# Side-chain replacements at a nanobody interface

The target is a bacterial polymerase nucleotidyl transferase domain-containing protein.

Target sequence: MSTTARLSDQSIAAAVQALAEGAHPQKIVLFGSYARGDATADSDLDLLVIADEVNDRASEMVRLRRLLRPLRVPADVLVYSADEVSRWGAQTGTALYWALREGKVVYG

Starting nanobody (VHH), numbered sequentially along the chain: QVQLQESGGGLVQPGGSLRLSCAASGFTFSILTMGWVRQAPGEGREWVSAISAVFDDTYYADSVKGRFTIARDNVKNTLYLLMDSLKSDDTAVYYCARKQYYDFYTGRYYYYWGQGTQVTVSS

The predicted pose of the binder on its target:
Amino acid sequence: MSTTARLSDQSIAAAVQALAEGAHPQKIVLFGSYARGDATADSDLDLLVIADEVNDRASEMVRLRRLLRPLRVPADVLVYSADEVSRWGAQTGTALYWALREGKVVYG
Amino acid sequence: QVQLQESGGGLVQPGGSLRLSCAASGFTFSILTMGWVRQAPGEGREWVSAISAVFDDTYYADSVKGRFTIARDNVKNTLYLLMDSLKSDDTAVYYCARKQYYDFYTGRYYYYWGQGTQVTVSS
Repeated sequence: MSTTARLSDQSIAAAVQALAEGAHPQKIVLFGSYARGDATADSDLDLLVIADEVNDRASEMVRLRRLLRPLRVPADVLVYSADEVSRWGAQTGTALYWALREGKVVYG
Repeated sequence: QVQLQESGGGLVQPGGSLRLSCAASGFTFSILTMGWVRQAPGEGREWVSAISAVFDDTYYADSVKGRFTIARDNVKNTLYLLMDSLKSDDTAVYYCARKQYYDFYTGRYYYYWGQGTQVTVSS
């Protein structure tokens, strides 16, 4: 067990709350090492935000990451609309697919 | 707020068939994991069947496997349970359920339930 801790459940919950308040999404999905249970101190938090609409994905991802800066939570944030998840979520070999396959819904 | 409304229950003879329906509103249906739970008189709730978000992977309790079929129509936002070869042991209130979220503080998943529809199988 490393003496340098992975993100606490409280820190993860705070990140989820910040995204929920800032994006008003339908769902937030935790994926990657924190969802699998094998996260280390070097692991980033992986979050998928499922929104009603996404007009500019790159800009929205930057905006959402900025919401997490004050919390000092290192995170990767994917953002897709619910319609895009319906259309593309089953395409194998994508980050979206694995987020949905491995992920844990933590909001919505 | 999500609303779940079940219908299609009733009285049927052993060996008969029923189709349960659950209308859902307020959400993009395809991204929900949903299922059916039943409760017989004096017993706890038992998961009967589920269908996963996006992938539509299906799961069945051993007691209903081969007799019941879960399906959904993402255009009509409707979940179905097709019940064939019904037995008296299938008598229960059937609830449509949707998986909601995992709460880190309690360590539990939260679910939404409908009001239920009664299925009675008697000769």

All structures and outcomes below come from comparing computed models, and none was measured.

## The base of CDR3 and the CDR2 loop

The first variant carried Arg98→Trp at the base of the binder's CDR3, where the arginine sat close to another positive charge, target Lys27. Predicted recognition of the target was poorer, so the starting design remained the current lead. The variant had no reliable bound arrangement to inspect. Tryptophan removes the like charge, but its large ring may be hard to accommodate here.

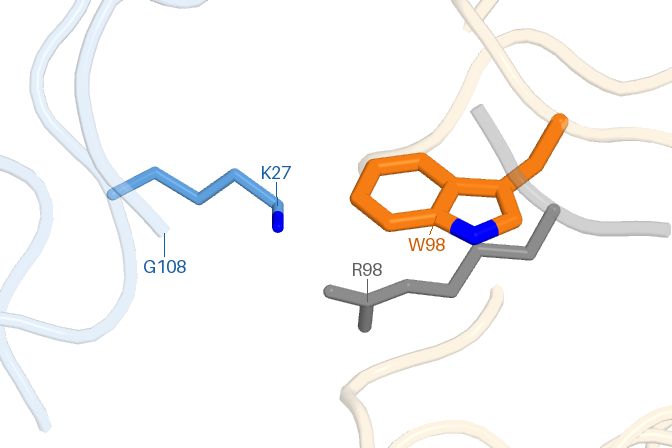
Arg98→Trp near target Lys27 and Gly108, with the old side chain in gray, the new one in orange and target residues in blue. The close-ups each come from a single predicted structure, whose polar contacts are dashed; a bond that most other predictions lack is treated as absent in the text.

Asp57→Gly/Tyr101→Ile altered both CDR2 and CDR3. Asp57 formed a salt bridge with target Arg101, while Tyr101 lay against target strand residues Val105, Val106 and Tyr107. The predicted binding outlook was strongly negative, and the nanobody could not be placed with confidence. Glycine cannot form a salt bridge and isoleucine lacks a broad aromatic face, so either loss could have been responsible.

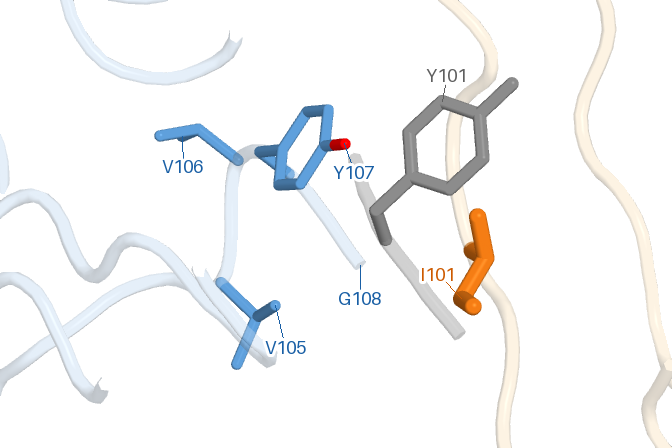
Tyr101→Ile laid onto the earlier design's pose, beside target Val105, Val106 and Tyr107.

Val54→Asp changed a CDR2 residue that rested against target Gly89 and Leu100. This variant was expected to engage the target far less strongly than the current lead did. No dependable pose emerged, but a plausible cause is the cost of stripping water from a carboxylate to press it against a nonpolar surface.

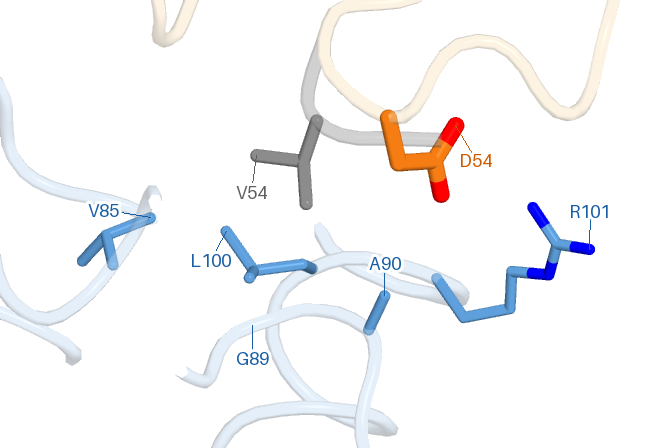
Val54→Asp overlaid on the earlier pose, near target Val85, Gly89, Ala90 and Leu100.

## The CDR3 tip, CDR1 and CDR2

Phe104→Leu/Tyr105→Leu exchanged neighboring aromatics in CDR3. Phe104 touched target Asp9, Ile12, Leu30 and Val106, and Tyr105 touched target Ala13. Predicted recognition was far better, and this variant became the current lead.

Leu104 nestled against target Ile12, Ala13 and Val106, while Leu105 met target Gln10 and Ala13. Leucines may fit this junction of helix and strand more comfortably than rigid rings, although their separate contributions are unknown.

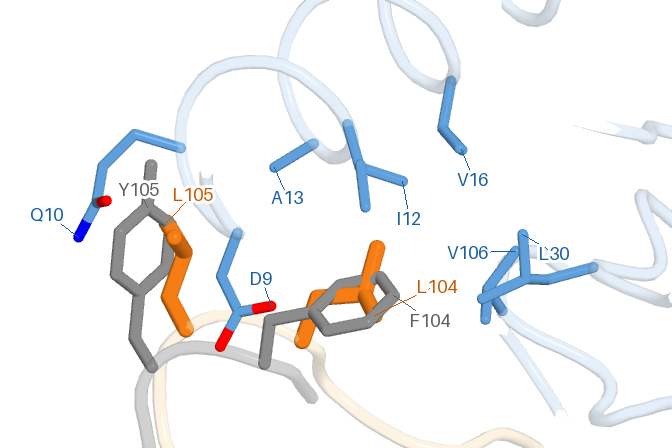
Phe104→Leu/Tyr105→Leu among target Asp9, Gln10, Ile12, Ala13 and Val106.

With both leucines carried forward, Thr28→His/Val54→Leu enlarged side chains in CDR1 and CDR2. Thr28 lay against target Ala82, and Val54 against target Gly89, Ala90 and Leu100. The computed binding outlook was negative.

His28 only grazed target Asp83 and Ser86, Leu54 lost target Ala90, and binder Tyr101 no longer rested on target Tyr107. The larger residues may have shifted how the nanobody sat.

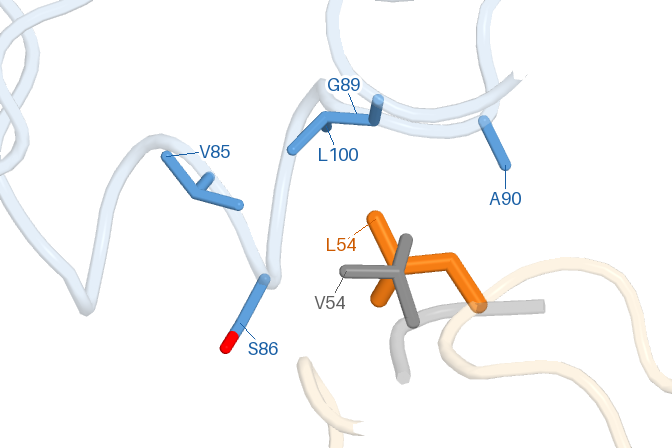
Val54→Leu beside target Gly89, Ala90 and Leu100.

Leu104→Ile/Leu105→Asp returned to the CDR3 tip, where the leucines together covered target Gln10, Ile12, Ala13 and Val106. Modelled engagement was much weaker than the current lead's, with no trustworthy pose. Aspartate would bring a negative charge to a spot near target Ala13 and Asp9, a plausible liability, though this pair alone could not separate its effect from that of isoleucine.

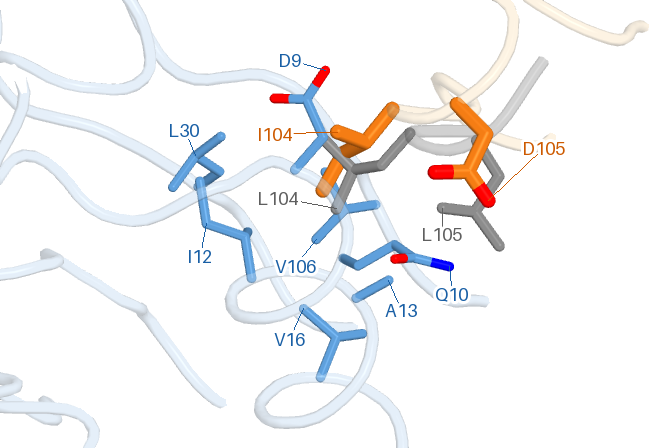
Leu104→Ile/Leu105→Asp with target Asp9, Gln10, Ile12, Ala13 and Val106.

## Around binder Phe55

Phe55→Gln/Asp57→Val fell entirely within CDR2. The Phe55 ring sat among target Ala90, Tyr97, Leu100 and Arg101, and Asp57 paired with that same arginine. Recognition was predicted to be far poorer, and the complex was too uncertain to interpret. The pair put a polar group where a hydrophobic ring had been and a hydrophobic group where a charge had been, so both may have been mismatched.

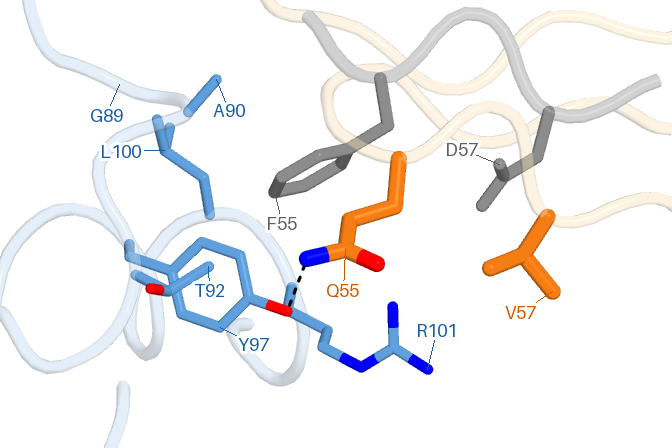
Phe55→Gln/Asp57→Val facing target Ala90, Tyr97, Leu100 and Arg101.

Phe55→Val/Gln100→Pro replaced the same ring along with a CDR3 glutamine that lightly brushed target Lys27, Val105 and Gly108. The expected effect on binding was sharply negative, and no clear pose was found. Valine is hydrophobic but may be too short to fill the ring's space. Proline restricts the backbone and could also have distorted CDR3.

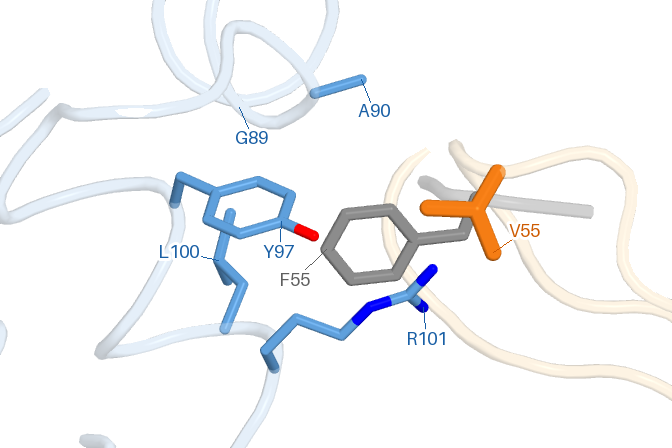
Phe55→Val superimposed on the earlier pose, with target Ala90, Tyr97, Leu100 and Arg101.

Phe55→Tyr, on its own, added a hydroxyl to the ring lying against target Tyr97 and Leu100. The variant was predicted to engage far less strongly than the current lead, and its position on the target was uncertain. The site may lack either room for the hydroxyl or a hydrogen-bonding partner for it. Even a conservative replacement can be costly in a closely fitted spot.

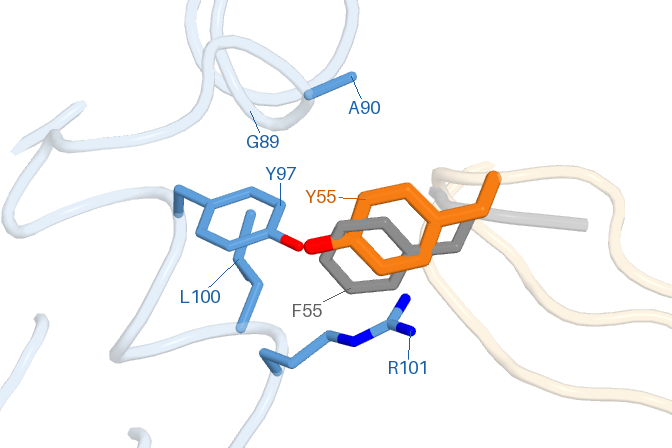
Phe55→Tyr among target Gly89, Ala90, Tyr97, Leu100 and Arg101.

Phe55→Tyr/Tyr102→Leu combined that replacement with one in CDR3, where Tyr102 leaned on target Lys104 and made a backbone-to-backbone hydrogen bond with target Val105. Modelled recognition was much poorer, again without a reliable pose. Leucine can make the same backbone bond in principle, and because Tyr55 alone was so damaging, the result said little about position 102.

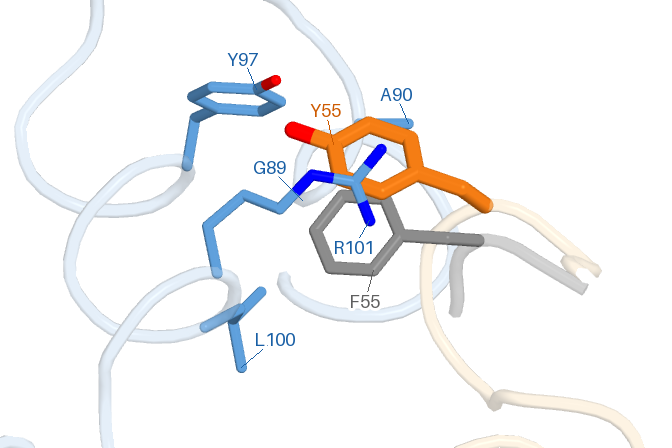
Phe55→Tyr from the paired variant, laid onto the earlier pose near target Tyr97, Leu100 and Arg101.

Thr28→Phe/Phe55→Trp added bulk both where Thr28 met target Ala82 and where Phe55 met the target helix bearing Tyr97. The predicted binding outlook was very unfavorable, and no convincing arrangement appeared. Tryptophan may be too large for the phenylalanine site, though the new ring at position 28 could have contributed.

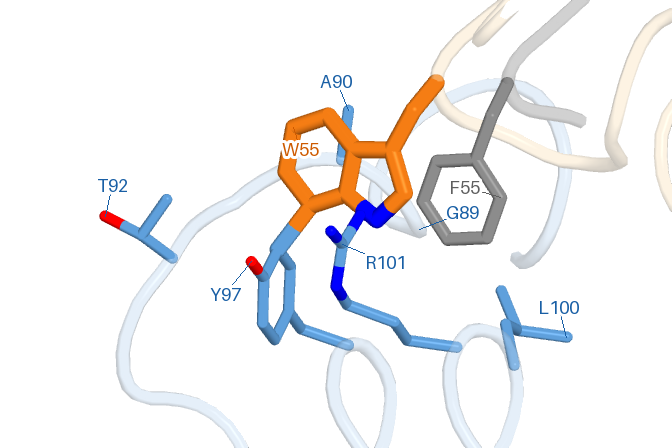
Phe55→Trp beside target Ala90, Thr92, Tyr97, Leu100 and Arg101.

## Around binder Tyr109 and Thr28

Tyr109→Phe removed the hydroxyl from a CDR3 residue that made only glancing contact with target Lys104. Computed engagement was weaker than the current lead's. Phe109 had no consistent contact with the target. So faint an interaction does not readily explain the decline; the hydroxyl might instead help support the loop.

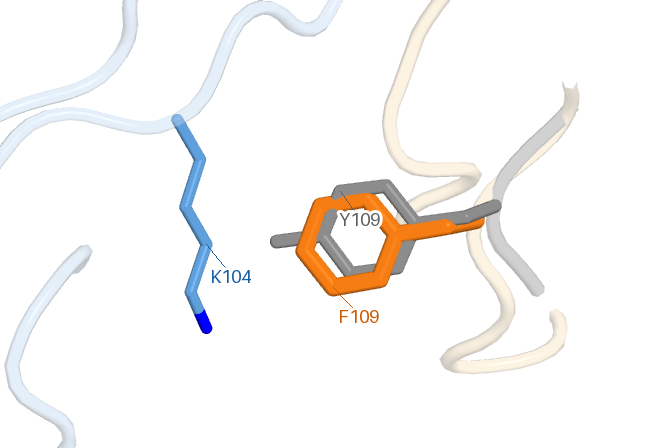
Tyr109→Phe near target Lys104.

Thr28→Asn/Phe55→Tyr put an amide in place of the threonine touching target Ala82, and again modified the ring beside target Leu100. Predicted recognition was far poorer, leaving no pose firm enough to read. Tyr55 could account for this by itself, so the effect of asparagine remained unresolved.

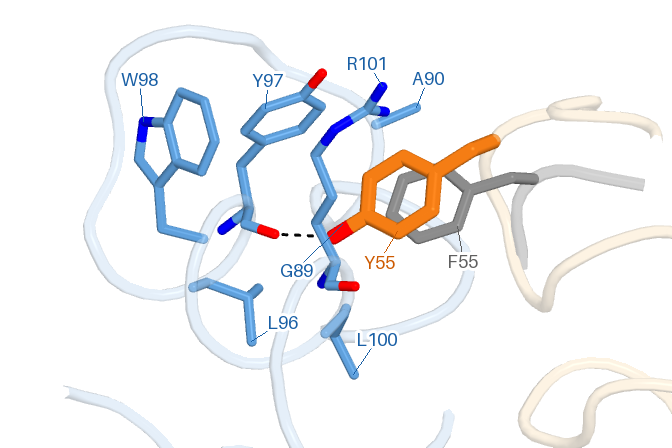
Phe55→Tyr with target Ala90, Leu96, Tyr97, Trp98, Leu100 and Arg101.

Thr28→Arg/Leu104→Val lengthened the residue on target Ala82 and shortened the one on target Ile12, Ala13 and Val106. The modelled binding outlook was strongly negative.

Arg28 merely skimmed target Ala82, Asp83 and Ser86, forming no salt bridge with the aspartate. Val104 kept target Ile12 and Val106 but traded Ala13 for Asp9. Looser packing at either site may have been the cause.

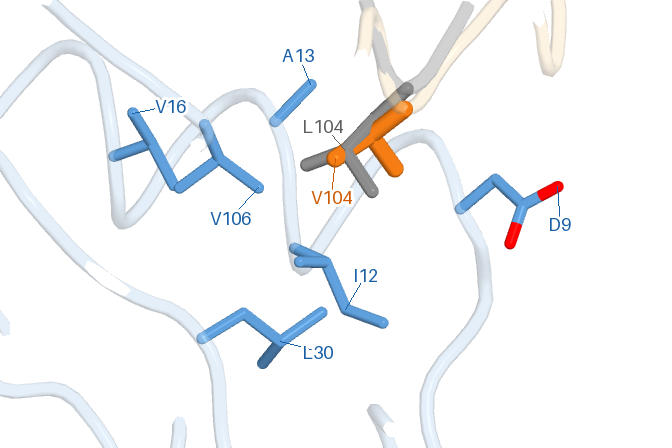
Leu104→Val against target Asp9, Ile12, Ala13 and Val106.

## Around target Lys27

Leu32→Phe/Arg98→Gln changed binder residues near target Lys27. Leu32, in CDR1, scarcely reached that lysine, while Arg98 held a like charge close to it and hydrogen-bonded to the backbone of target Gly108. The variant was predicted to engage more strongly than the current lead, and took its place.

Phe32 rested on target Lys27, and Gln98 made no persistent target contact. Binder Ile31 gained a backbone hydrogen bond to target Lys27 and packing against target Ala82 and Ser86. Relief of charge repulsion may have let CDR1 settle closer, but neither replacement was tested alone.

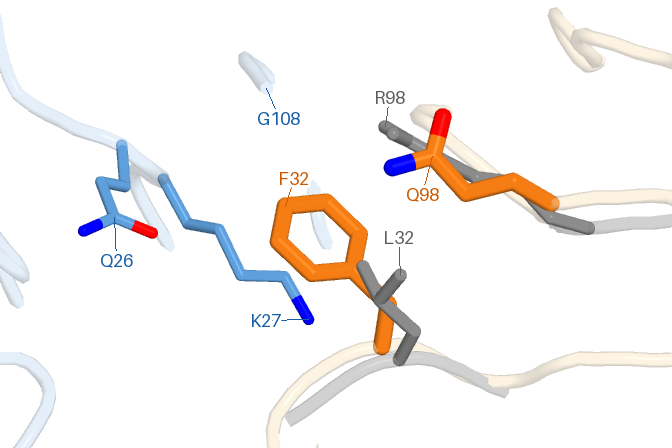
Leu32→Phe/Arg98→Gln beside target Gln26, Lys27 and Gly108.

Phe32→Ala then cut the ring lying on target Lys27 back to a methyl group. Predicted recognition was better, and this became the current lead, with Gln98 retained.

Ala32 had no stable target contact. Binder Ile31 lost its backbone bond to target Lys27 and binder Tyr101 lost contact with target Gly108, but binder Gln100 gained a hydrogen bond to that glycine's backbone. The contacts only partly explain the gain; a small residue may give the loops room to settle.

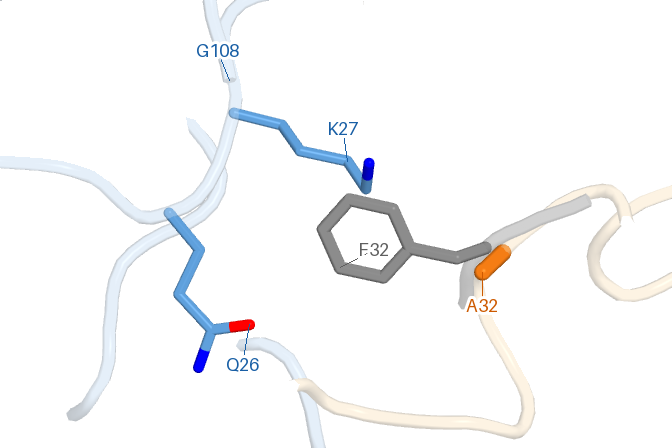
Phe32→Ala near target Gln26, Lys27 and Gly108.

## Across CDR2 and CDR3

Phe55→Ile/Leu104→Arg replaced the ring among target Ala90, Tyr97, Leu100 and Arg101, together with the leucine on target Ile12, Ala13 and Val106. Computed engagement was far weaker than the current lead's, and the bound arrangement was uncertain. Isoleucine may be a poor stand-in for a flat ring, and arginine would bring a charge onto a nonpolar patch.

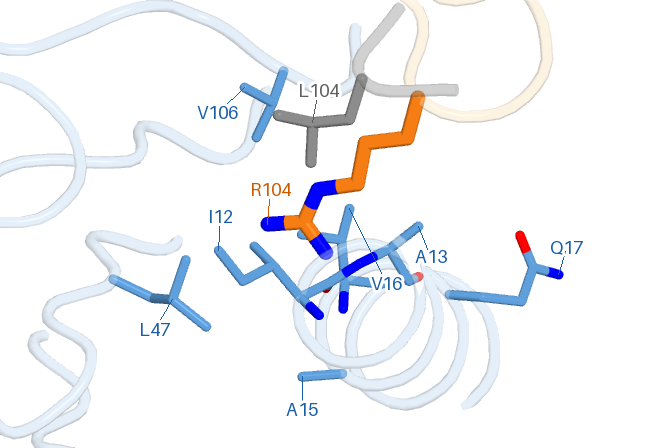
Leu104→Arg laid onto the earlier pose, near target Ile12, Ala13, Val16 and Val106.

Gln100→Trp/Leu105→Tyr introduced aromatics into CDR3. Gln100 touched target Gly108 and hydrogen-bonded to its backbone, while Leu105 lay on target Gln10 and Ala13. The expected binding outlook was negative.

Trp100 preserved the glutamine's interactions, and Tyr105 kept target Ala13 but lost Gln10. That loss may have mattered, as may the extra bulk at position 100, which brought no new partner.

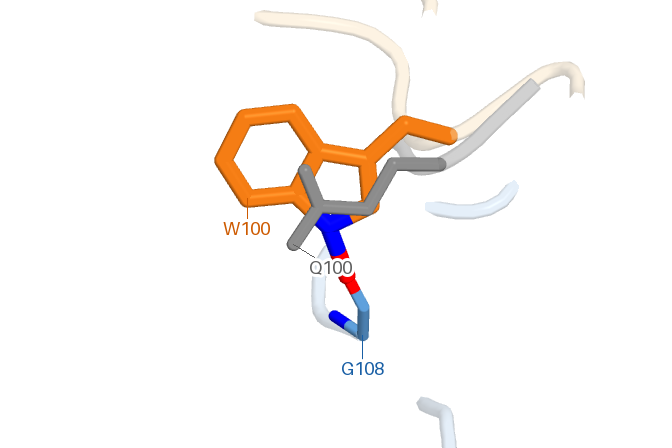
Gln100→Trp beside target Gly108.

Val54→Ile/Leu104→Ile changed the valine on target Gly89, Ala90 and Leu100 and the leucine on target Ile12, Ala13 and Val106. Predicted recognition was about the same, and the current lead was kept.

Ile54 traded target Leu100 for Val85, Ile104 traded target Ala13 for Asp9, and binder Leu105 also reached that aspartate. Both sites may tolerate a similar aliphatic side chain, although opposing effects could have cancelled. This also points toward aspartate as the likelier problem in Leu104→Ile/Leu105→Asp.

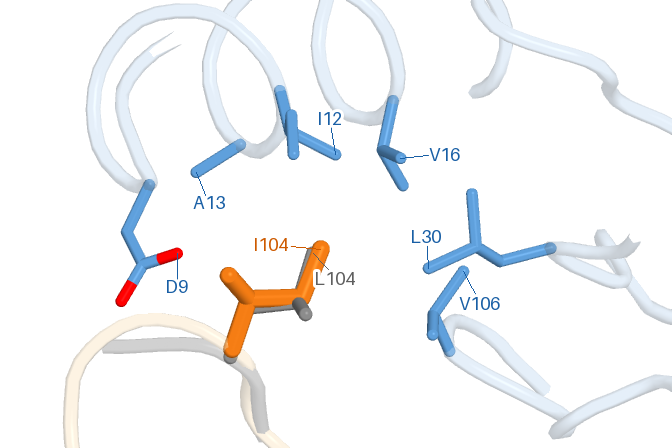
Leu104→Ile among target Asp9, Ile12, Ala13 and Val106.

## The whole interface

The best design overall carried Leu32→Ala/Arg98→Gln/Phe104→Leu/Tyr105→Leu. It was predicted to bind far better than the starting nanobody, and its interface was modelled with confidence.

Final sequence: QVQLQESGGGLVQPGGSLRLSCAASGFTFSIATMGWVRQAPGEGREWVSAISAVFDDTYYADSVKGRFTIARDNVKNTLYLLMDSLKSDDTAVYYCAQKQYYDLLTGRYYYYWGQGTQVTVSS

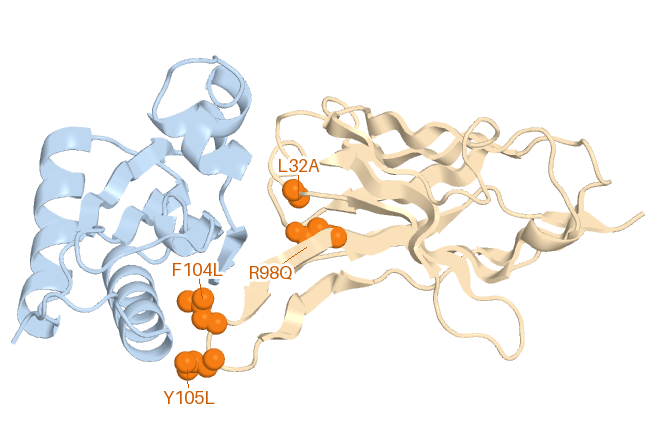
The final complex, with the target in pale blue, the binder in pale orange and the side chains that differ from the start as orange spheres.

In the binder's CDR2, the predictions favor phenylalanine at 55, set among target Ala90, Tyr97, Leu100 and Arg101. Every variant that replaced it fared far worse, even with tyrosine as the only change. They also favor valine or isoleucine at 54 and keeping Asp57 paired with target Arg101, though that aspartate was never replaced alone.

In CDR3, they favor leucines at 104 and 105 against the target helix bearing Ile12 and Ala13, with isoleucine apparently tolerated at 104. Binder Gln100, Tyr101 and Tyr102 held the target's last strand and terminal glycine, and Tyr109 was preferred to phenylalanine. In CDR1, Thr28 and Ser30 supplied hydrogen bonds to target Gln26 and Ser86, while Ile31 supplied packing. Near target Lys27, the favored combination is a small residue at binder position 32 and neutral glutamine at 98.

The predictions argue against a charge at binder position 54, tryptophan at 98 and, on the weaker evidence of paired replacements, charges at 104 or 105 and bulky side chains at 28.